Side-chain replacements in a minibinder against a Citrobacter PmrD domain-containing protein

The target is a signal transduction protein from Citrobacter that contains a PmrD domain, and its sequence, possibly a single domain, is: MEWHVKKSCCLKKTGKIYIVICDSGGSLKMLAEAQTSERVNVGDLLSPLKDALYCINLDTSRVIKIIDARQYHCDDWQRLLHLSEGK

The starting design is a helical minibinder of 94 residues: SPLRGLLRVDESKNTNPANGRRLMRIFRENPDLNPLAARAFAHALRGDYESSEFARAVTGIHRRLRRRSRFTAEEFLDALGVLRESFREAARLQ

The site lies mostly on the target's strands, where W3, I21, L28, M30, Y54, I66 and A69 offer a largely hydrophobic surface. The target's P48, L49, K50, I67, D68 and Q71 also belong to strands, while loops supply M1, D23 to G25, S27, D51 and A52. The binder meets this surface chiefly through helix 3. All structures here are computed, and every statement about binding is a prediction drawn from a modelled interface, not a measurement. Each trial alters the best design so far, called the template, and is compared with it.

The first trial makes the replacement N14L in helix 1 of the binder, where the asparagine has no consistent contact with the target. The variant is expected to bind about as well as the template. The leucine finds no partner either, which probably explains the lack of effect, and it is not retained.

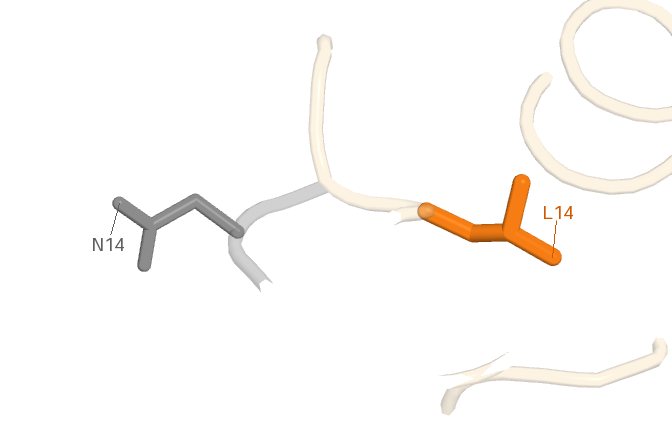
N14L, with the old binder laid onto the new pose and no target residue near enough to draw; close-ups show old side chains in gray, new ones in orange and target residues in blue. Only one of the repeated predictions is pictured each time, with dashes for its possible hydrogen bonds; the text goes by what most predictions agree on, which may be fewer bonds.

Trial 2 introduces R46F in helix 3. The arginine rests against the target's I67 and forms a salt bridge with its D68. A far weaker binder is expected, and the variant cannot be placed reliably on the target. A rigid aromatic ring may suit this acidic spot poorly, although there are no new contacts to confirm it.

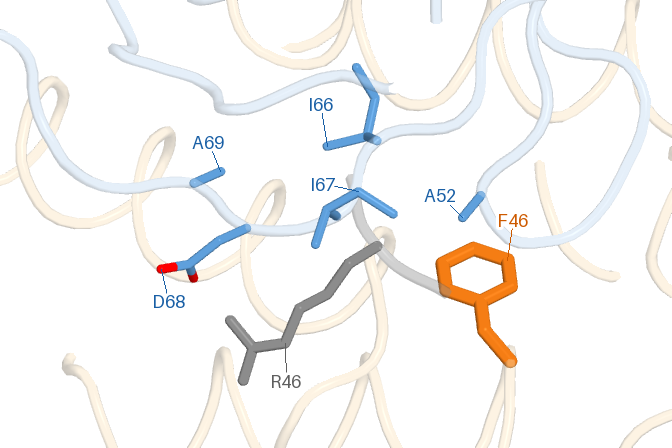
R46F laid onto the earlier pose, beside target residues A52 and I66 to A69.

Trial 3 combines N34Y/F41L/L45F/R46M, all in helix 3. In the template, N34 grazes the target's S27 and Q71, F41 covers its M1, W3 and L28, and R46 engages its I67 and D68. The binder's L45 nestles among target residues W3, I21, M30, Y54, I66 and A69. This combination is expected to be a much weaker binder. No dependable bound arrangement emerges, and the loss cannot be assigned to any one replacement.

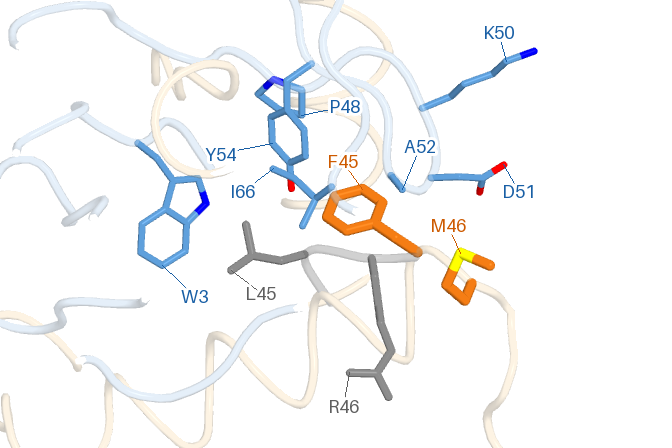
L45F/R46M laid onto the earlier pose, with target residues including W3, Y54 and I66.

In trial 4 the replacements are A38V/A42S/R84S/F87Y. On helix 3, A38 contacts the target's M30 and Q71, and A42 its A69. On helix 6, R84 has no regular partner and F87 leans on the target's P48. Predicted binding is essentially unchanged, so the template stands. V38 keeps the alanine's partners, S42 only brushes the target, and neither S84 nor Y87 engages it. As the pose shifts, the binder's F27 reaches target L28 while L45 leaves target Y54, so gains and losses may cancel.

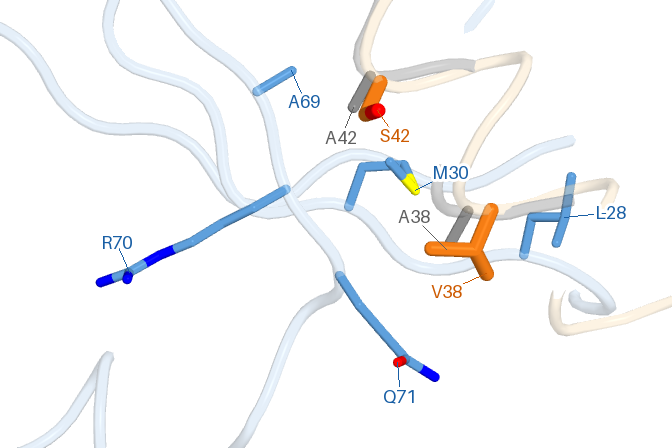
A38V/A42S with target residues L28, M30, A69, R70 and Q71.

Trial 5, L45V, shortens the leucine that reaches the target's W3, I21, M30, Y54, I66 and A69. The result is expected to be a weaker binder. Valine packs only against W3, with a backbone hydrogen bond to Y54, and is probably too short to fill the hydrophobic patch.

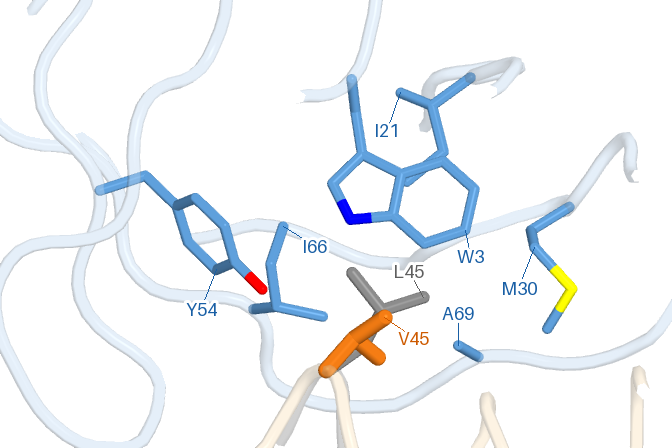
L45V among target residues W3, I21, M30, Y54, I66 and A69.

With L45A, trial 6 cuts the same leucine back to a methyl group. The expectation is a far weaker binder, for which no credible pose is found. Together with the valine result, this suggests that predicted binding declines as the side chain withdraws from the patch.

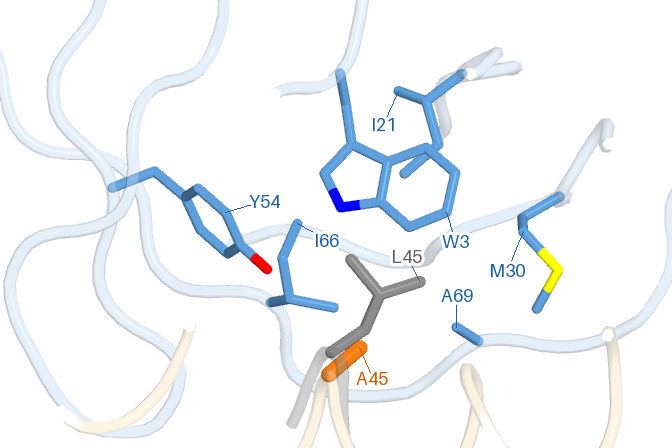
L45A with target residues W3, I21, M30, Y54, I66 and A69.

Trial 7 makes A42W, at a helix 3 alanine that sits against the target's A69. The variant is expected to bind much more weakly, and its position on the target is unresolved. Facing alanines imply a close approach between helix and strand, which probably leaves no room for an indole ring.

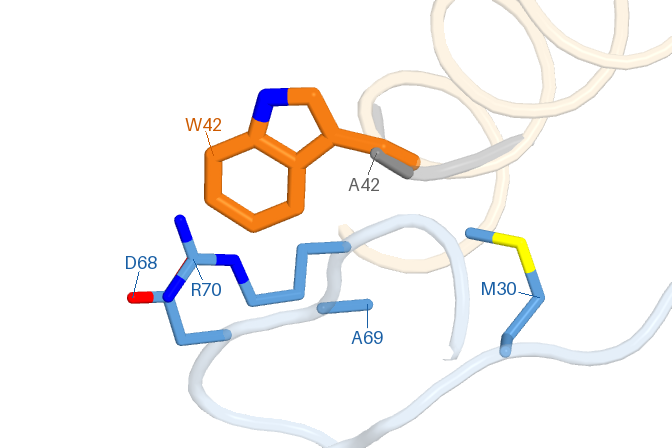
A42W beside target residues M30, D68, A69 and R70.

Trial 8 brings L45M to the leucine in the target's hydrophobic patch. Binding is expected to stay about level, and leucine remains in the template. Methionine contacts the target's W3, I21 and I66, so a long, flexible nonpolar chain seems an adequate substitute. The salt bridge from the binder's R46 to target D68 disappears without evident cost, which suggests that its loss alone would not explain the R46F result.

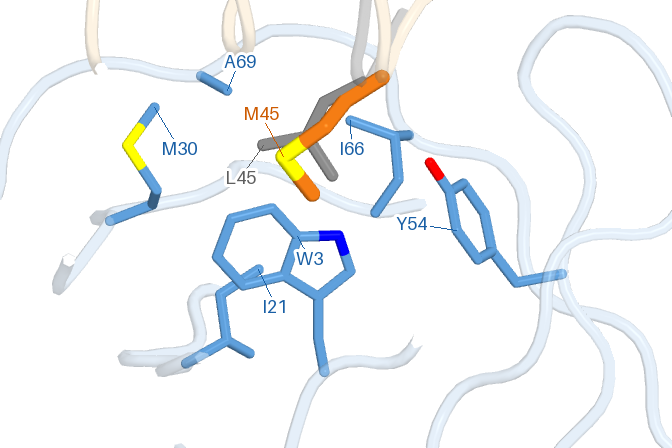
L45M among target residues W3, I21, M30, Y54, I66 and A69.

Trial 9 applies S12D/M24D/N34H/F41M. Beforehand, S12 in helix 1 has no lasting contact, and M24 in helix 2 lies against the target's M1 and D23. In helix 3, N34 skims the target's S27 and Q71, and F41 rests on its M1, W3 and L28. This design is expected to be a far stronger binder and becomes the template.

In a shifted pose, D24 forms a hydrogen bond with the target's S27, H34 bonds to the backbone of that serine, and M41 settles on the target's W3 and M30, while D12 remains unengaged. The binder's F27 gains target S27 and L28, whereas the R46 salt bridge and the contact of F87 with target P48 are lost. Polar anchoring of the S27 loop and more pliable packing at position 41 are plausible causes, but no replacement is tested alone.

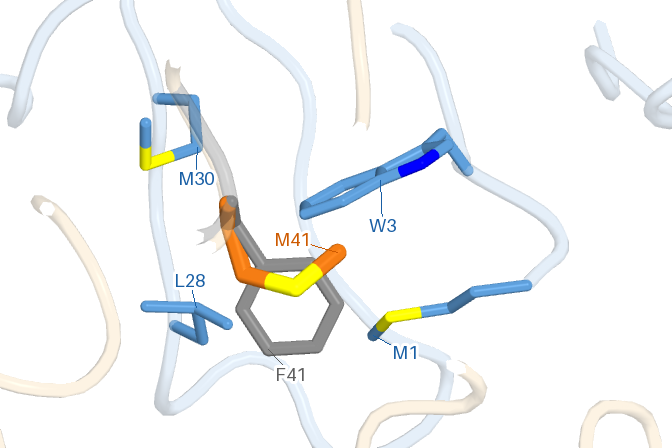
F41M with target residues M1, W3, L28 and M30.

Trial 10 makes N14I in helix 1, where the asparagine now touches the target's M1. A much weaker binder is expected. Isoleucine contacts the target's L49 instead, and the pose moves. The binder's A37 and M41 gain target L28 and M1 respectively, but H34 loses its bond to the S27 backbone, and A42 and R46 part from target A69 and I67. The new contact may come at the price of unseating helix 3.

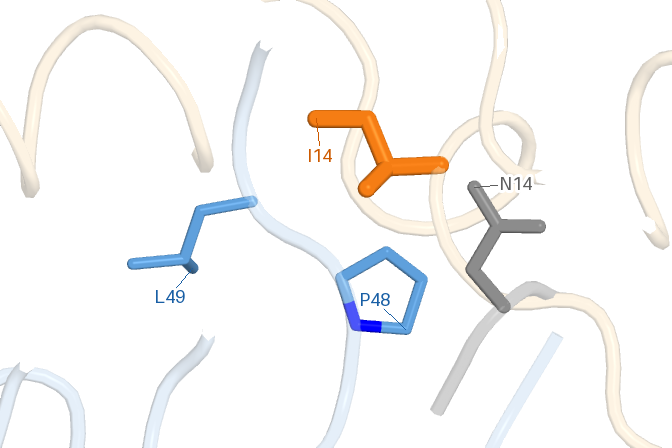
N14I near target residues P48 and L49, with the old binder laid onto the new pose.

Trial 11 comprises L7S/G20A/L23R/A38G. The binder's loop residue L7 contacts target L49. In helix 2, G20 lightly meets the target's D23 to G25 and L23 lies on its D23, while A38 in helix 3 contacts its M30 and Q71. The variant is expected to be a far weaker binder. R23 forms a salt bridge with target D23, but in the altered pose S7 and A20 have no stable partners, G38 makes only glancing contact, and L45 loses target I66. Reduced nonpolar packing may be responsible, though the individual effects cannot be separated.

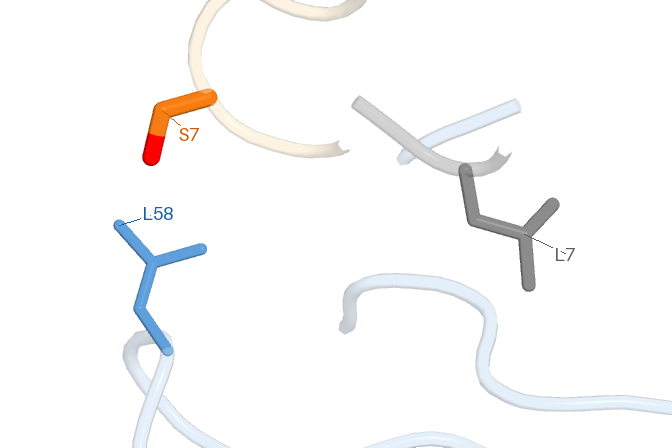
L7S and target residue L58, with the old binder laid onto the new pose.

In trial 12, P35S replaces a helix 3 proline that just reaches the target's Q71. Weaker binding is expected. Serine touches Q71 just as lightly, and the binder's L23 and V82 gain target S27 and M1 respectively. However, H34 loses its bond to the S27 backbone and L45 loses target Y54. The rigid proline may therefore act indirectly, by holding its helix in position.

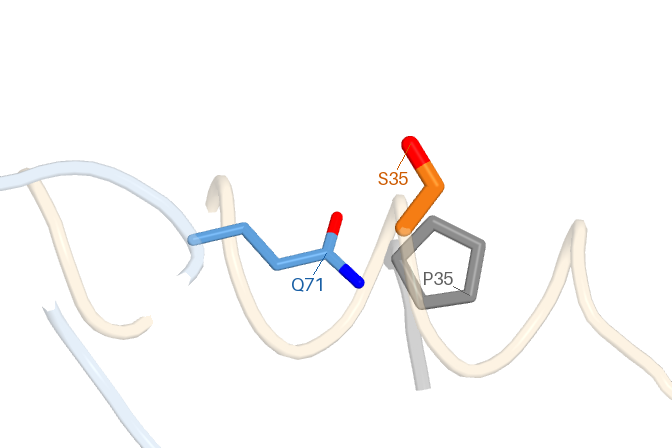
P35S beside target residue Q71.

Trial 13 makes N14L on the present template, in which the asparagine lies against the target's M1. The variant is expected to be a stronger binder, and it is carried forward. L14 and target M1 share a hydrogen bond between their backbones, and the pose shifts. The binder's T15 meets target P48, and its E11 bonds to the backbone of target D51, despite the nearby like charge. Meanwhile D24 and F27 release target S27, and M41 leaves target M30.

Leucine favors a helix more than asparagine or the β-branched isoleucine does, and may help seat helix 1. Since the same replacement is neutral in trial 1, the benefit seems to depend on position 14 already lying against the target.

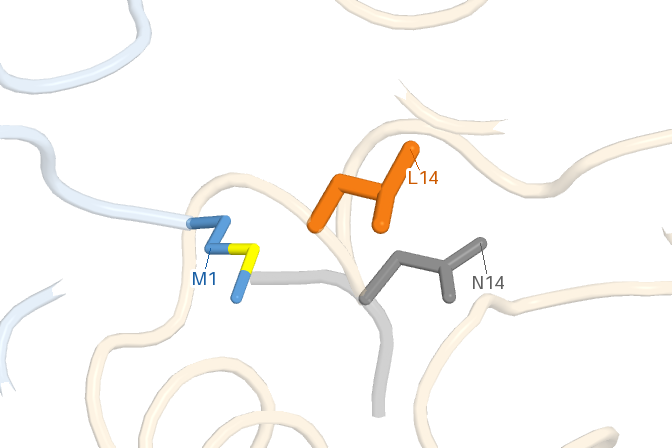
N14L and target residue M1, with the old binder laid onto the new pose.

Trial 14 joins L14Y/P35A/L45E/R46M. In the template, L14 has its backbone bond to target M1, P35 has no persistent contact, L45 occupies the hydrophobic patch, and R46 lies along the target's I67 and D68. The prediction is a far weaker binder with no trustworthy pose. Burying a carboxylate at position 45 would probably be costly, but the other replacements may also contribute.

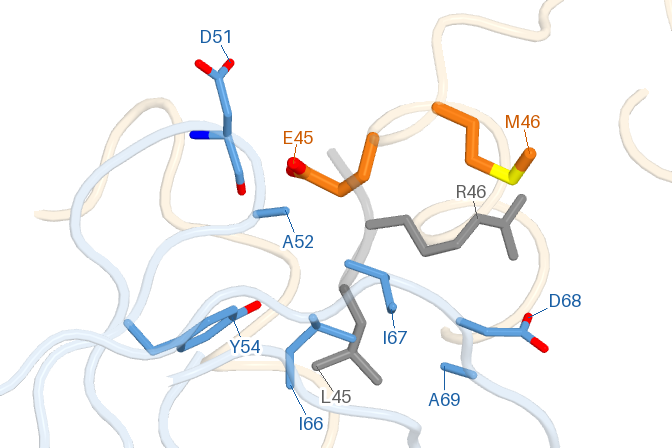
L45E/R46M laid onto the earlier pose, with target residues including Y54 and I66 to A69.

Trial 15 introduces A44V in helix 3, where the alanine makes marginal contact with the target's Y54. A stronger binder is expected, and this variant becomes the template. Valine's contact with Y54 is also marginal, while elsewhere the binder's E11 gains packing against target K50 and R46 loses target I67. These contacts do not clearly explain the improvement.

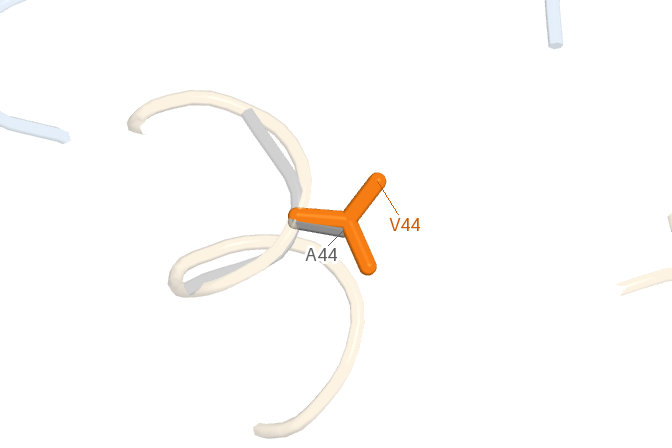
A44V, with no target residue near enough to draw.

Trial 16 makes D24E in helix 2. The aspartate rests on the target's G25, close to the like charge of its D23. The variant is expected to be neither appreciably stronger nor weaker, and aspartate stays. Glutamate additionally reaches the target's M1 and S24 but remains near D23, so the extra length presumably leaves the repulsion unrelieved.

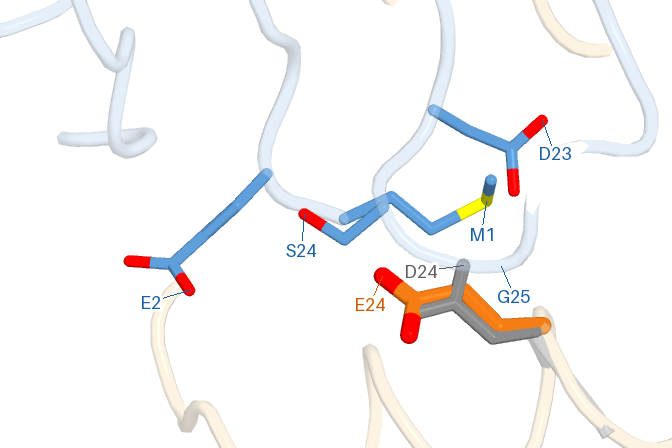
D24E with target residues M1, E2, D23, S24 and G25.

The best design overall is that of trial 15, which carries S12D/N14L/M24D/N34H/F41M/A44V and has a confidently predicted interface. It is expected to be a far stronger binder than the starting design, and its sequence is: SPLRGLLRVDEDKLTNPANGRRLDRIFRENPDLHPLAARAMAHVLRGDYESSEFARAVTGIHRRLRRRSRFTAEEFLDALGVLRESFREAARLQ

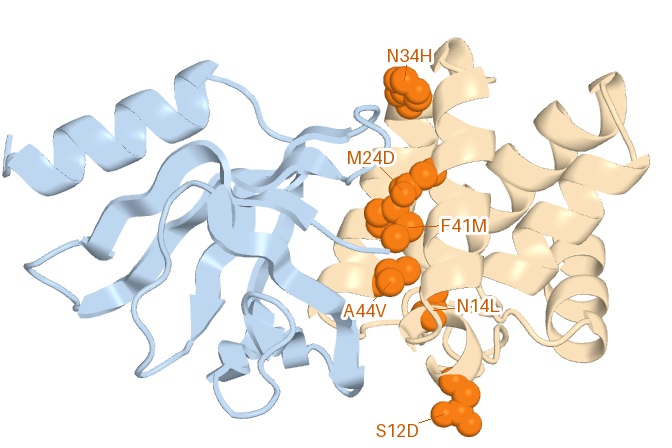
The final complex, with the target in pale blue, the binder in pale orange and the side chains that differ from the start as orange spheres.

Against this target, the predictions favor a binder whose helix 3 lies closely along the hydrophobic strands. Position 45 calls for a long nonpolar side chain, leucine or methionine, directed at the patch around the target's W3 and I21. Position 42 suits a small residue opposite target A69, and position 38 accommodates alanine or, in the combination tried, valine against target M30 and Q71. Proline at 35, valine at 44 and arginine at 46, beside target D68, are preferred to the alternatives tried.

The predictions also favor, as a group, methionine at 41 over the target's M1, W3 and L28, histidine at 34 bonding to its S27, and aspartates at 12 and 24, of which D12 ultimately pairs with target K50. Leucine at 14 is favored once that position reaches the target. The choices to avoid are a short side chain at 45, and probably a charged one, along with great bulk at 42, phenylalanine at 46, isoleucine at 14 and serine at 35.